The target was the T9SS C-terminal target domain-containing protein from Ignavibacteriota.

Target sequence: MKLLVKYDPVENNDFSIIPKIFSLSQNYPNPFNPTTKIKYSLPIDARVNLIIYDILGREVKRLVSDEIIKAGNHTVEFNGTNLASGVYFYRLETDKFTDTKKMVLVK

Starting nanobody, numbered sequentially like the target: QVQLVESGGGLVQPGGRLRLSCAASGFTFPIGAMQWYRQSPGTERELVAAIYAFFGFIDYGDSVKGRFTISRDNAKTTVYLEMNSLKPEDTATYYCSAHAGDDQYWGRGTQVTVSS

Structure prediction before any mutation:
Amino acid sequence: MKLLVKYDPVENNDFSIIPKIFSLSQNYPNPFNPTTKIKYSLPIDARVNLIIYDILGREVKRLVSDEIIKAGNHTVEFNGTNLASGVYFYRLETDKFTDTKKMVLVK
Amino acid sequence: QVQLVESGGGLVQPGGRLRLSCAASGFTFPIGAMQWYRQSPGTERELVAAIYAFFGFIDYGDSVKGRFTISRDNAKTTVYLEMNSLKPEDTATYYCSAHAGDDQYWGRGTQVTVSS
């Protein structure tokens, strides 16, 4: 027989850890060579895609691929070593929030 | 067969305005970006404005921000540059450029002269 233990939510003081809104931040550094960090915030657990596109709208990398991510602040590192210098876009998609930012790879 | 044709250049007084057009034709690949560049004699071409088709992002050169506006038609075959508050320093040949496939294409340019 399996024992199921159920916790109540943690009281107080955890509000500073859980962001209040969805957001996608500008990558840093930008321009970058060859690595940068992309930060996003989830106020609730969500199914997330974080995808890199080139200027023609072609998908060049999936940083997060249809994955349930817990509420919180998240950082993903992107390595552009195998890409040509130029303009790229990164797009965060969830059921409730979509945003796209531009970044510049300079090798 | 690929062609970029600029129009709308001319002579205008300082503080005036002009609207440039660039018509694209003959492309067999989708156009991912269209840009305006400019060049004065003895200088290198500089980016004035860019519009990126897939997500609709727009860039401007620092010297034209707030004065120039790039846009495109719904068919995505013509790009425009609305130039306001023109200065003598804006005098240049203006070139349309497009990225399609793995190549960058150029028009022949149109002259803009801002002079008293």

All structures and effects on binding were computational predictions, not measurements.

## Step 1: F54Y+F57Q

In the binder's CDR2, Phe54 lay against target Gly57, and Phe57 covered target Phe89, Thr100, Lys101 and Lys102. Against the starting baseline, F54Y+F57Q lost on predicted affinity. Tyr54 added target Leu56, while Gln57 kept Phe89 and hydrogen-bonded to the Thr100 backbone but left both lysines. Reduced coverage may have outweighed the new bond.

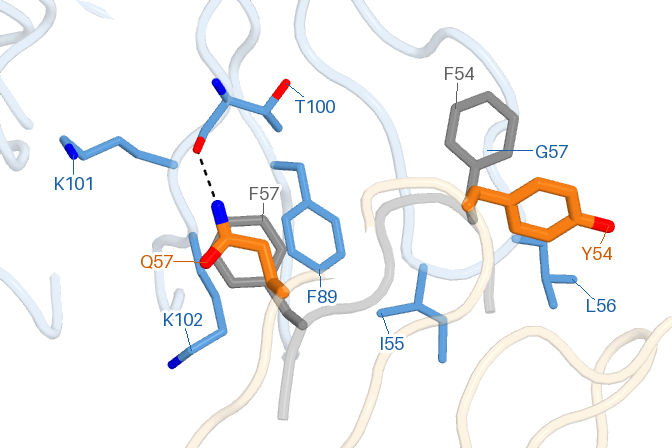
F57Q and F54Y near target Leu56, Gly57, Phe89 and Thr100, with old side chains gray, new ones orange and target residues blue. The close-ups each come from a single predicted structure, whose polar contacts are dashed; only those that persist from model to model count as bonds in the text.

## Step 2: F55L+G101N

Binder Phe55 contacted target Tyr53, Phe89, Arg91 and Thr100; Gly101, in CDR3, grazed target Leu56. F55L+G101N rendered the binder more potent in the prediction and became the baseline. Leu55 retained only target Thr100, and Asn101 made no lasting contact. Binder Pro30 and Ala53 reached target Leu56, and binder Phe54 formed a backbone hydrogen bond with target Ile55, although binder Asp102 lost its salt bridge to target Arg58. The smaller leucine may have let CDR2 settle differently.

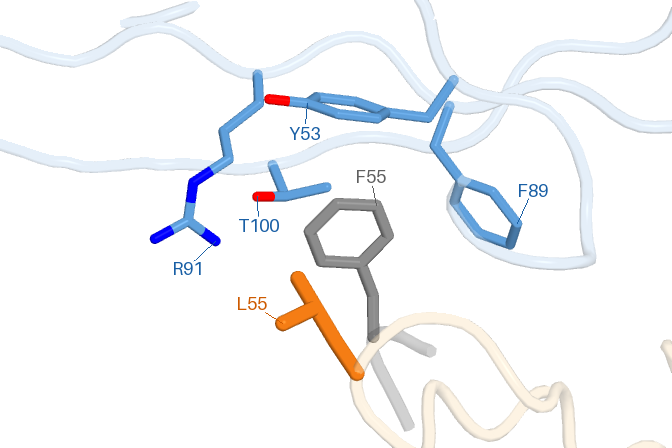
F55L among target Tyr53, Phe89, Arg91 and Thr100.

## Step 3: Y52F+F57Q

Binder Tyr52, in CDR2, touched target Ile55, Val87, Phe89 and Lys102, the last two shared with binder Phe57. With Y52F+F57Q, the target was predicted to be held about equally tightly, and the baseline stood. Phe52 preserved the tyrosine's contacts, suggesting that the hydroxyl was dispensable. Gln57 met target Phe89 and Thr100.

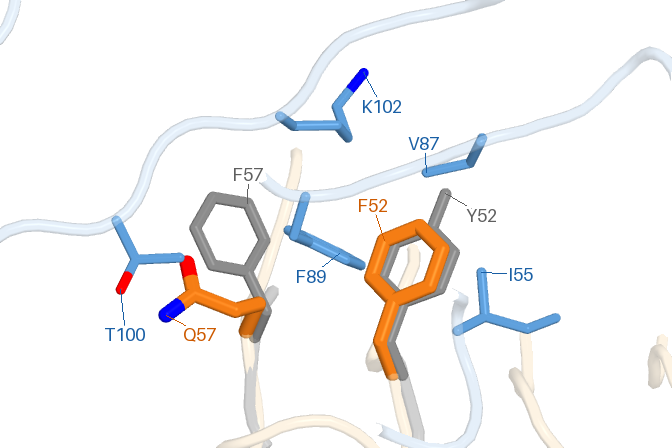
Y52F and F57Q beside target Ile55, Val87, Phe89 and Lys102.

## Step 4: L55I+F57P

Binder Leu55 rested on target Thr100, and Phe57 on target Phe89 and Lys102. For L55I+F57P, the computed call was far worse. No reliable binding arrangement emerged. Proline's constrained backbone or isoleucine's branching near the main chain may have distorted CDR2.

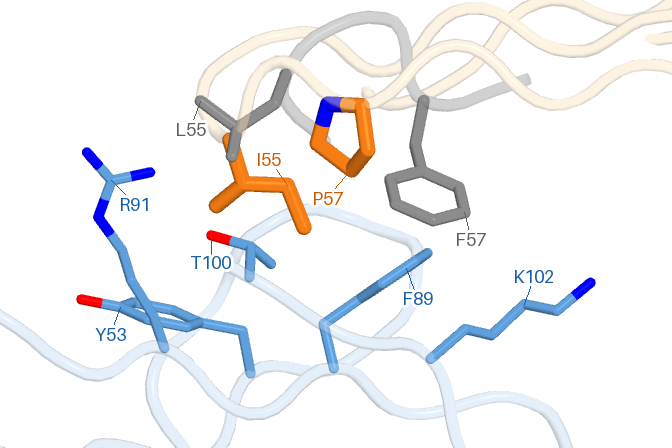
L55I and F57P near target Phe89, Thr100 and Lys102.

## Step 5: A53Y+F57M

Binder Ala53 adjoined target Leu56, while Phe57 met target Phe89 and Lys102. The prediction suggested that A53Y+F57M left the binder far less potent than the baseline. Met57 touched target Phe89 and Thr100, but Tyr53 found no steady partner. The binder shifted and lost its backbone bond to target Ile55, perhaps to accommodate the bulky ring.

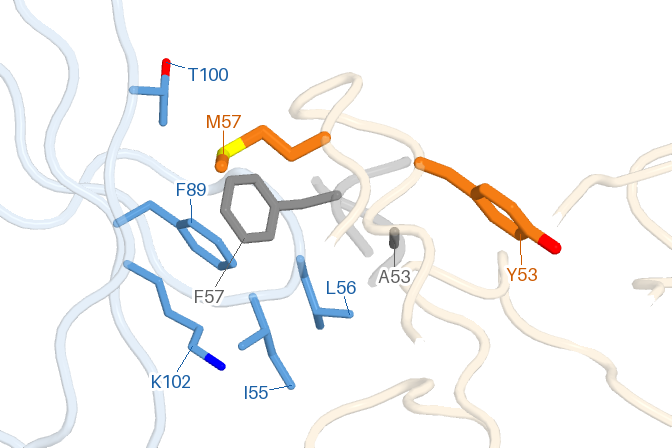
F57M and A53Y near target Leu56, Phe89 and Thr100.

## Step 6: A33V+G56N

Binder Ala33, in CDR1, only brushed target Ile55, and Gly56, in CDR2, had no stable contact. Once A33V+G56N was introduced, the modelled interaction strengthened, and both edits were carried forward. Val33 sat against target Ile55, while Asn56 remained unengaged. The binder repositioned, bringing its Leu55 onto target Tyr53 and Ile55. Valine's added hydrophobic bulk plausibly helped, although Asn56 could have reshaped the loop.

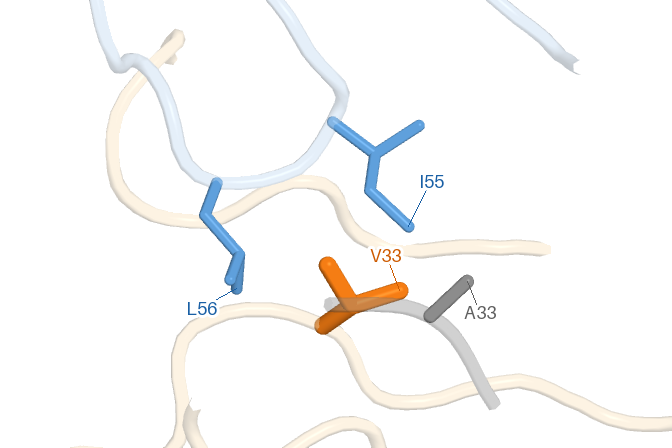
A33V beside target Ile55 and Leu56.

## Step 7: F29S+F54K

Binder Phe29, in CDR1, had no regular target partner, and Phe54 leaned on target Leu56. Against the baseline, F29S+F54K roughly tied on predicted affinity and was set aside. Ser29 was likewise unengaged, and Lys54 lay against target Gly57. Neither ring appeared essential.

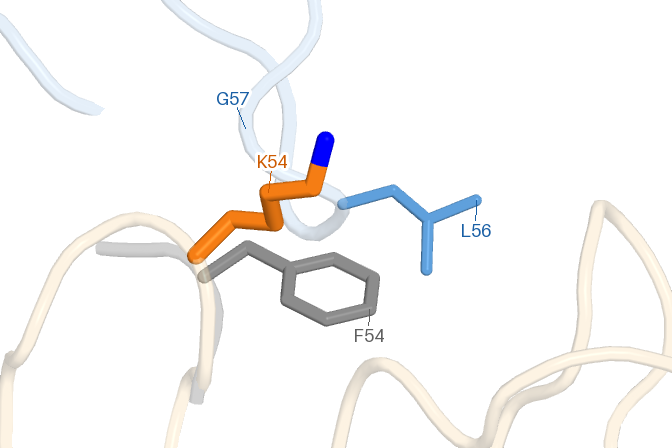
F54K beside target Leu56 and Gly57.

## Step 8: Y52T+L55H

Binder Tyr52 contacted target Ile55 and Phe89. Binder Leu55 touched those residues and target Tyr53 and Gly57, and its backbone hydrogen-bonded to target Arg91. Y52T+L55H rendered the binder far less potent by prediction. The complex could not be modelled with confidence. Smaller or more polar side chains probably suited this hydrophobic patch poorly.

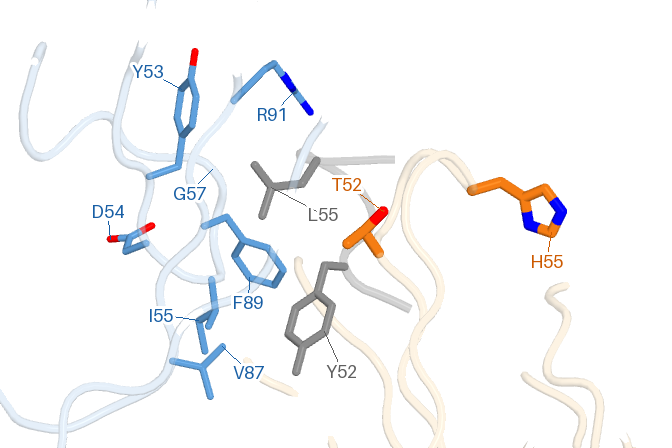
L55H and Y52T, overlaid on the earlier design's pose, near target Tyr53, Ile55 and Phe89.

## Step 9: A53I+F54K

Binder Ala53 now had no persistent contact, while Phe54 still touched target Leu56. With A53I+F54K, the target was expected to be held more tightly, and this variant became the baseline. Ile53 made no steady contact, and Lys54 merely skimmed target Leu56 and Gly57, so contacts did not explain the gain. The earlier tie involving F54K hinted at an indirect role for Ile53, without isolating it.

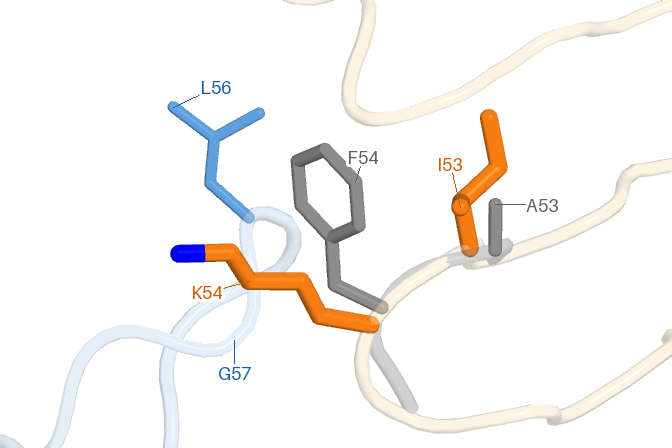
F54K and A53I near target Leu56 and Gly57.

## Step 10: Y52H+L55A

Binder Tyr52 met target Ile55 and Phe89; Leu55 met target Tyr53, Gly57 and Phe89, with a backbone bond to Arg91. Y52H+L55A drew a computed call of far worse. His52 kept the same partners, while Ala55 left target Gly57 and moved its backbone bond to Thr100. Binder Val33 and His99 both lost target Ile55. The smaller replacements probably buried less hydrophobic surface.

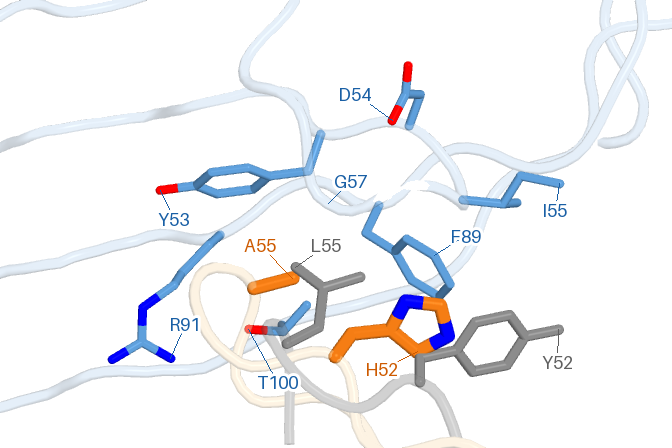
L55A and Y52H near target Tyr53, Ile55, Phe89 and Thr100.

## Step 11: Y52S+D59N

Binder Tyr52 spanned target Ile55 and Phe89, and Asp59, in CDR2, formed a salt bridge with target Lys102. Relative to the baseline, Y52S+D59N appeared in the prediction to make the binder far less potent. No dependable pose resulted. Removing an aromatic ring and a complementary charge together may have left too little to anchor CDR2.

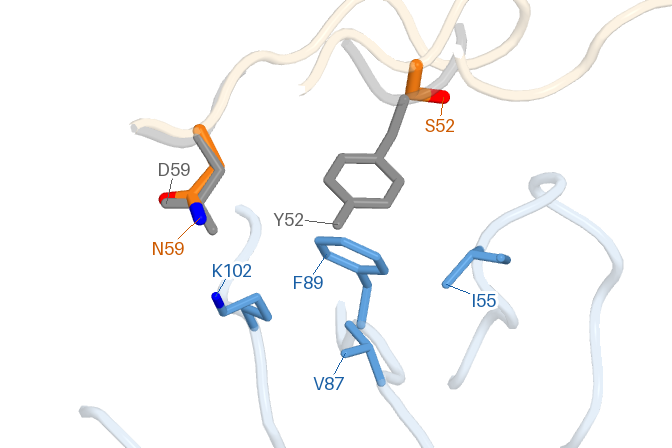
D59N and Y52S, overlaid on the earlier design's pose, near target Ile55, Phe89 and Lys102.

## Step 12: F57L+H99L

Binder Phe57 lay across target Phe89 and Thr100, and His99, in CDR3, against target Ile55. Once F57L+H99L was introduced, the predicted interaction weakened. Both leucines kept their predecessors' partners, so the contacts offered no clear explanation. A flat ring may have fitted better at either position.

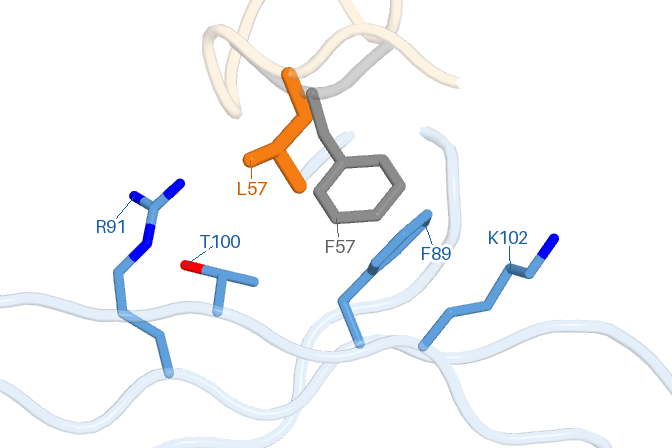
F57L near target Phe89 and Thr100.

## Step 13: G32A+V33A

In CDR1, binder Gly32 grazed target Ile55 and Leu56, and Val33 pressed against Ile55. Against the baseline, G32A+V33A lost on computed affinity. Ala32 engaged target Leu56, but Ala33 scarcely reached target Ile55. Together with step 6, this suggested that valine filled useful space, although neither step changed it alone.

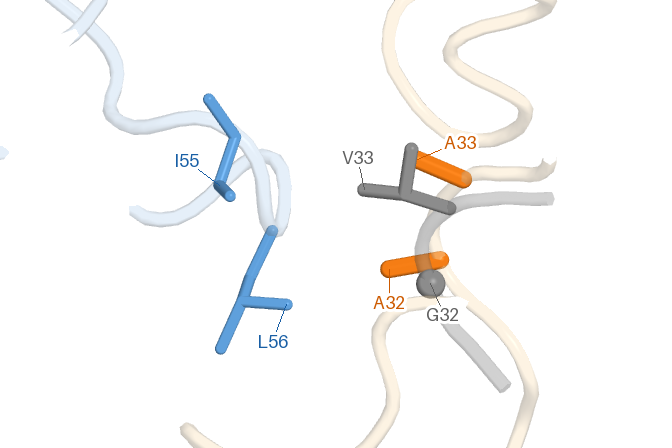
G32A and V33A beside target Ile55 and Leu56.

## Step 14: V33D+L55P

Binder Val33 contacted target Ile55, while Leu55 sat among target Tyr53, Gly57 and Phe89 and bonded to Arg91 through its backbone. V33D+L55P rendered the binder far less potent in the model. No credible placement was found. Aspartate would have put a charge against a hydrocarbon side chain, and proline may have bent CDR2 unfavorably.

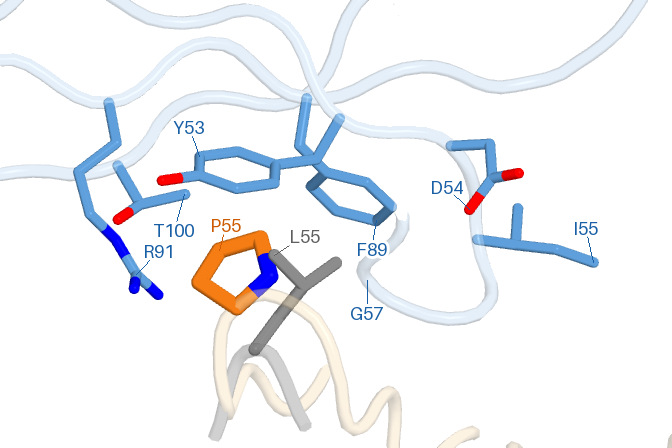
L55P, overlaid on the earlier design's pose, near target Tyr53, Phe89 and Arg91.

## Step 15: F57Y+D59N

Binder Phe57 touched target Phe89 and Thr100, and Asp59 paired with target Lys102. With F57Y+D59N, the target was predicted to be held more weakly. Tyr57 preserved the ring's contacts, whereas neutral Asn59 hardly reached the lysine. The lost salt bridge was the likelier cause.

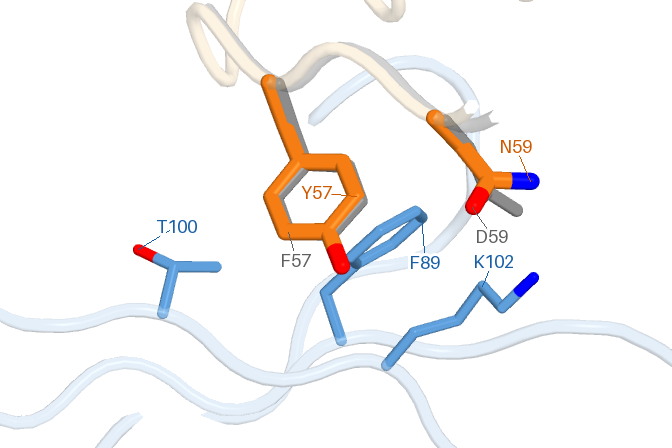
F57Y and D59N near target Phe89, Thr100 and Lys102.

## Step 16: G32R+L55H

Binder Gly32 lightly met target Ile55 and Leu56; Leu55 engaged target Tyr53, Gly57, Phe89 and Arg91. For G32R+L55H, the computed call was far worse. Arg32 rested on target Leu56. His55 retained target Tyr53 and Phe89 and hydrogen-bonded to the Asp54 backbone, but lost Gly57 and the Arg91 bond. Either a polar ring in leucine's place or a long, charged residue in CDR1 could have been responsible.

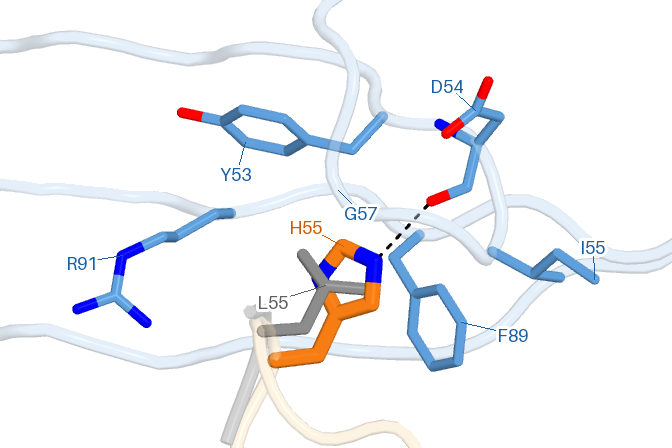
L55H among target Tyr53, Asp54, Phe89 and Arg91.

## Step 17: L55F+D59N

Binder Leu55 again touched target Tyr53, Gly57 and Phe89 and bonded to Arg91, while Asp59 bridged to target Lys102. The prediction indicated that L55F+D59N made the binder far less potent than the baseline. Phe55 regained its original partners but lacked the backbone bond, and Asn59 kept only a hydrogen bond to the lysine. The drop exceeded that in step 15, which shared D59N, suggesting that phenylalanine fitted less well than leucine.

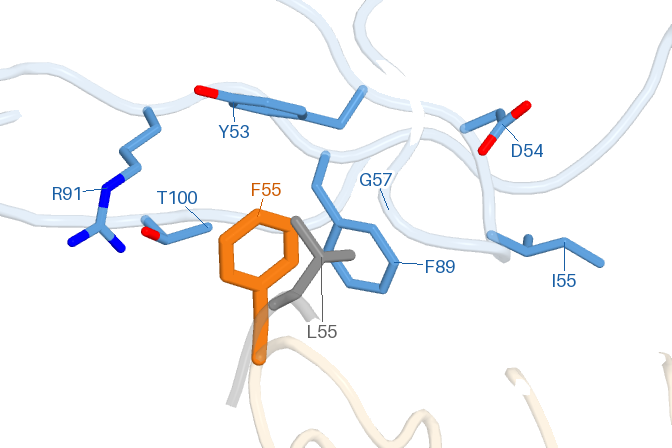
L55F among target Tyr53, Phe89, Arg91 and Thr100.

The best design came from step 9 and carried A33V+A53I+F54K+F55L+G56N+G101N. Its interface was modelled with confidence, and its predicted binding was far better than that of the starting design.

Final sequence: QVQLVESGGGLVQPGGRLRLSCAASGFTFPIGVMQWYRQSPGTERELVAAIYIKLNFIDYGDSVKGRFTISRDNAKTTVYLEMNSLKPEDTATYYCSAHANDDQYWGRGTQVTVSS

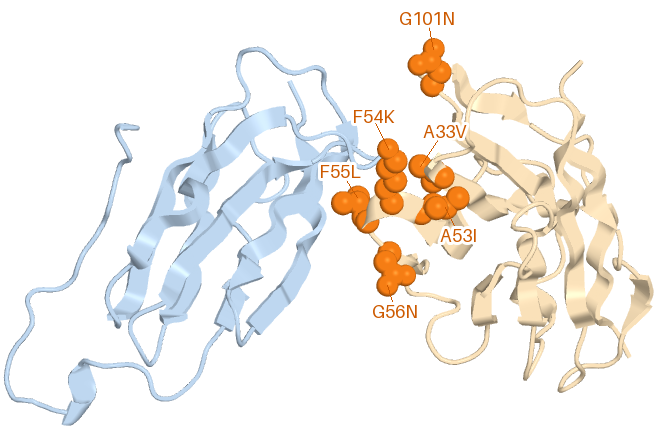
The final complex, with the target pale blue, the binder pale orange and side chains differing from the start as orange spheres.

Overall, the predictions favored hydrophobic coverage of target Ile55 and Phe89, flanked by salt bridges. On the binder, this meant valine at 33 and a tyrosine or phenylalanine ring at 52, with His99 also against target Ile55. Leucine was preferred at 55, fitting among target Tyr53, Gly57 and Phe89 while its backbone bonded to Arg91. Phenylalanine suited position 57, over target Phe89 and Thr100, although glutamine was tolerated in one pairing. Acidic binder residues Asp59 and Asp102 complemented target Lys102 and Arg58, respectively; the latter bridge was never tested directly. Binder Ile53, Lys54, Asn56 and Asn101 accompanied gains without a clear direct role.

Because edits came in pairs, individual attributions remained inferences. With that caveat, the predictions argued against small or polar residues at binder position 52, any tested replacement of Leu55, proline at 55 or 57, tyrosine at 53, alanine or aspartate at 33, and neutralizing Asp59.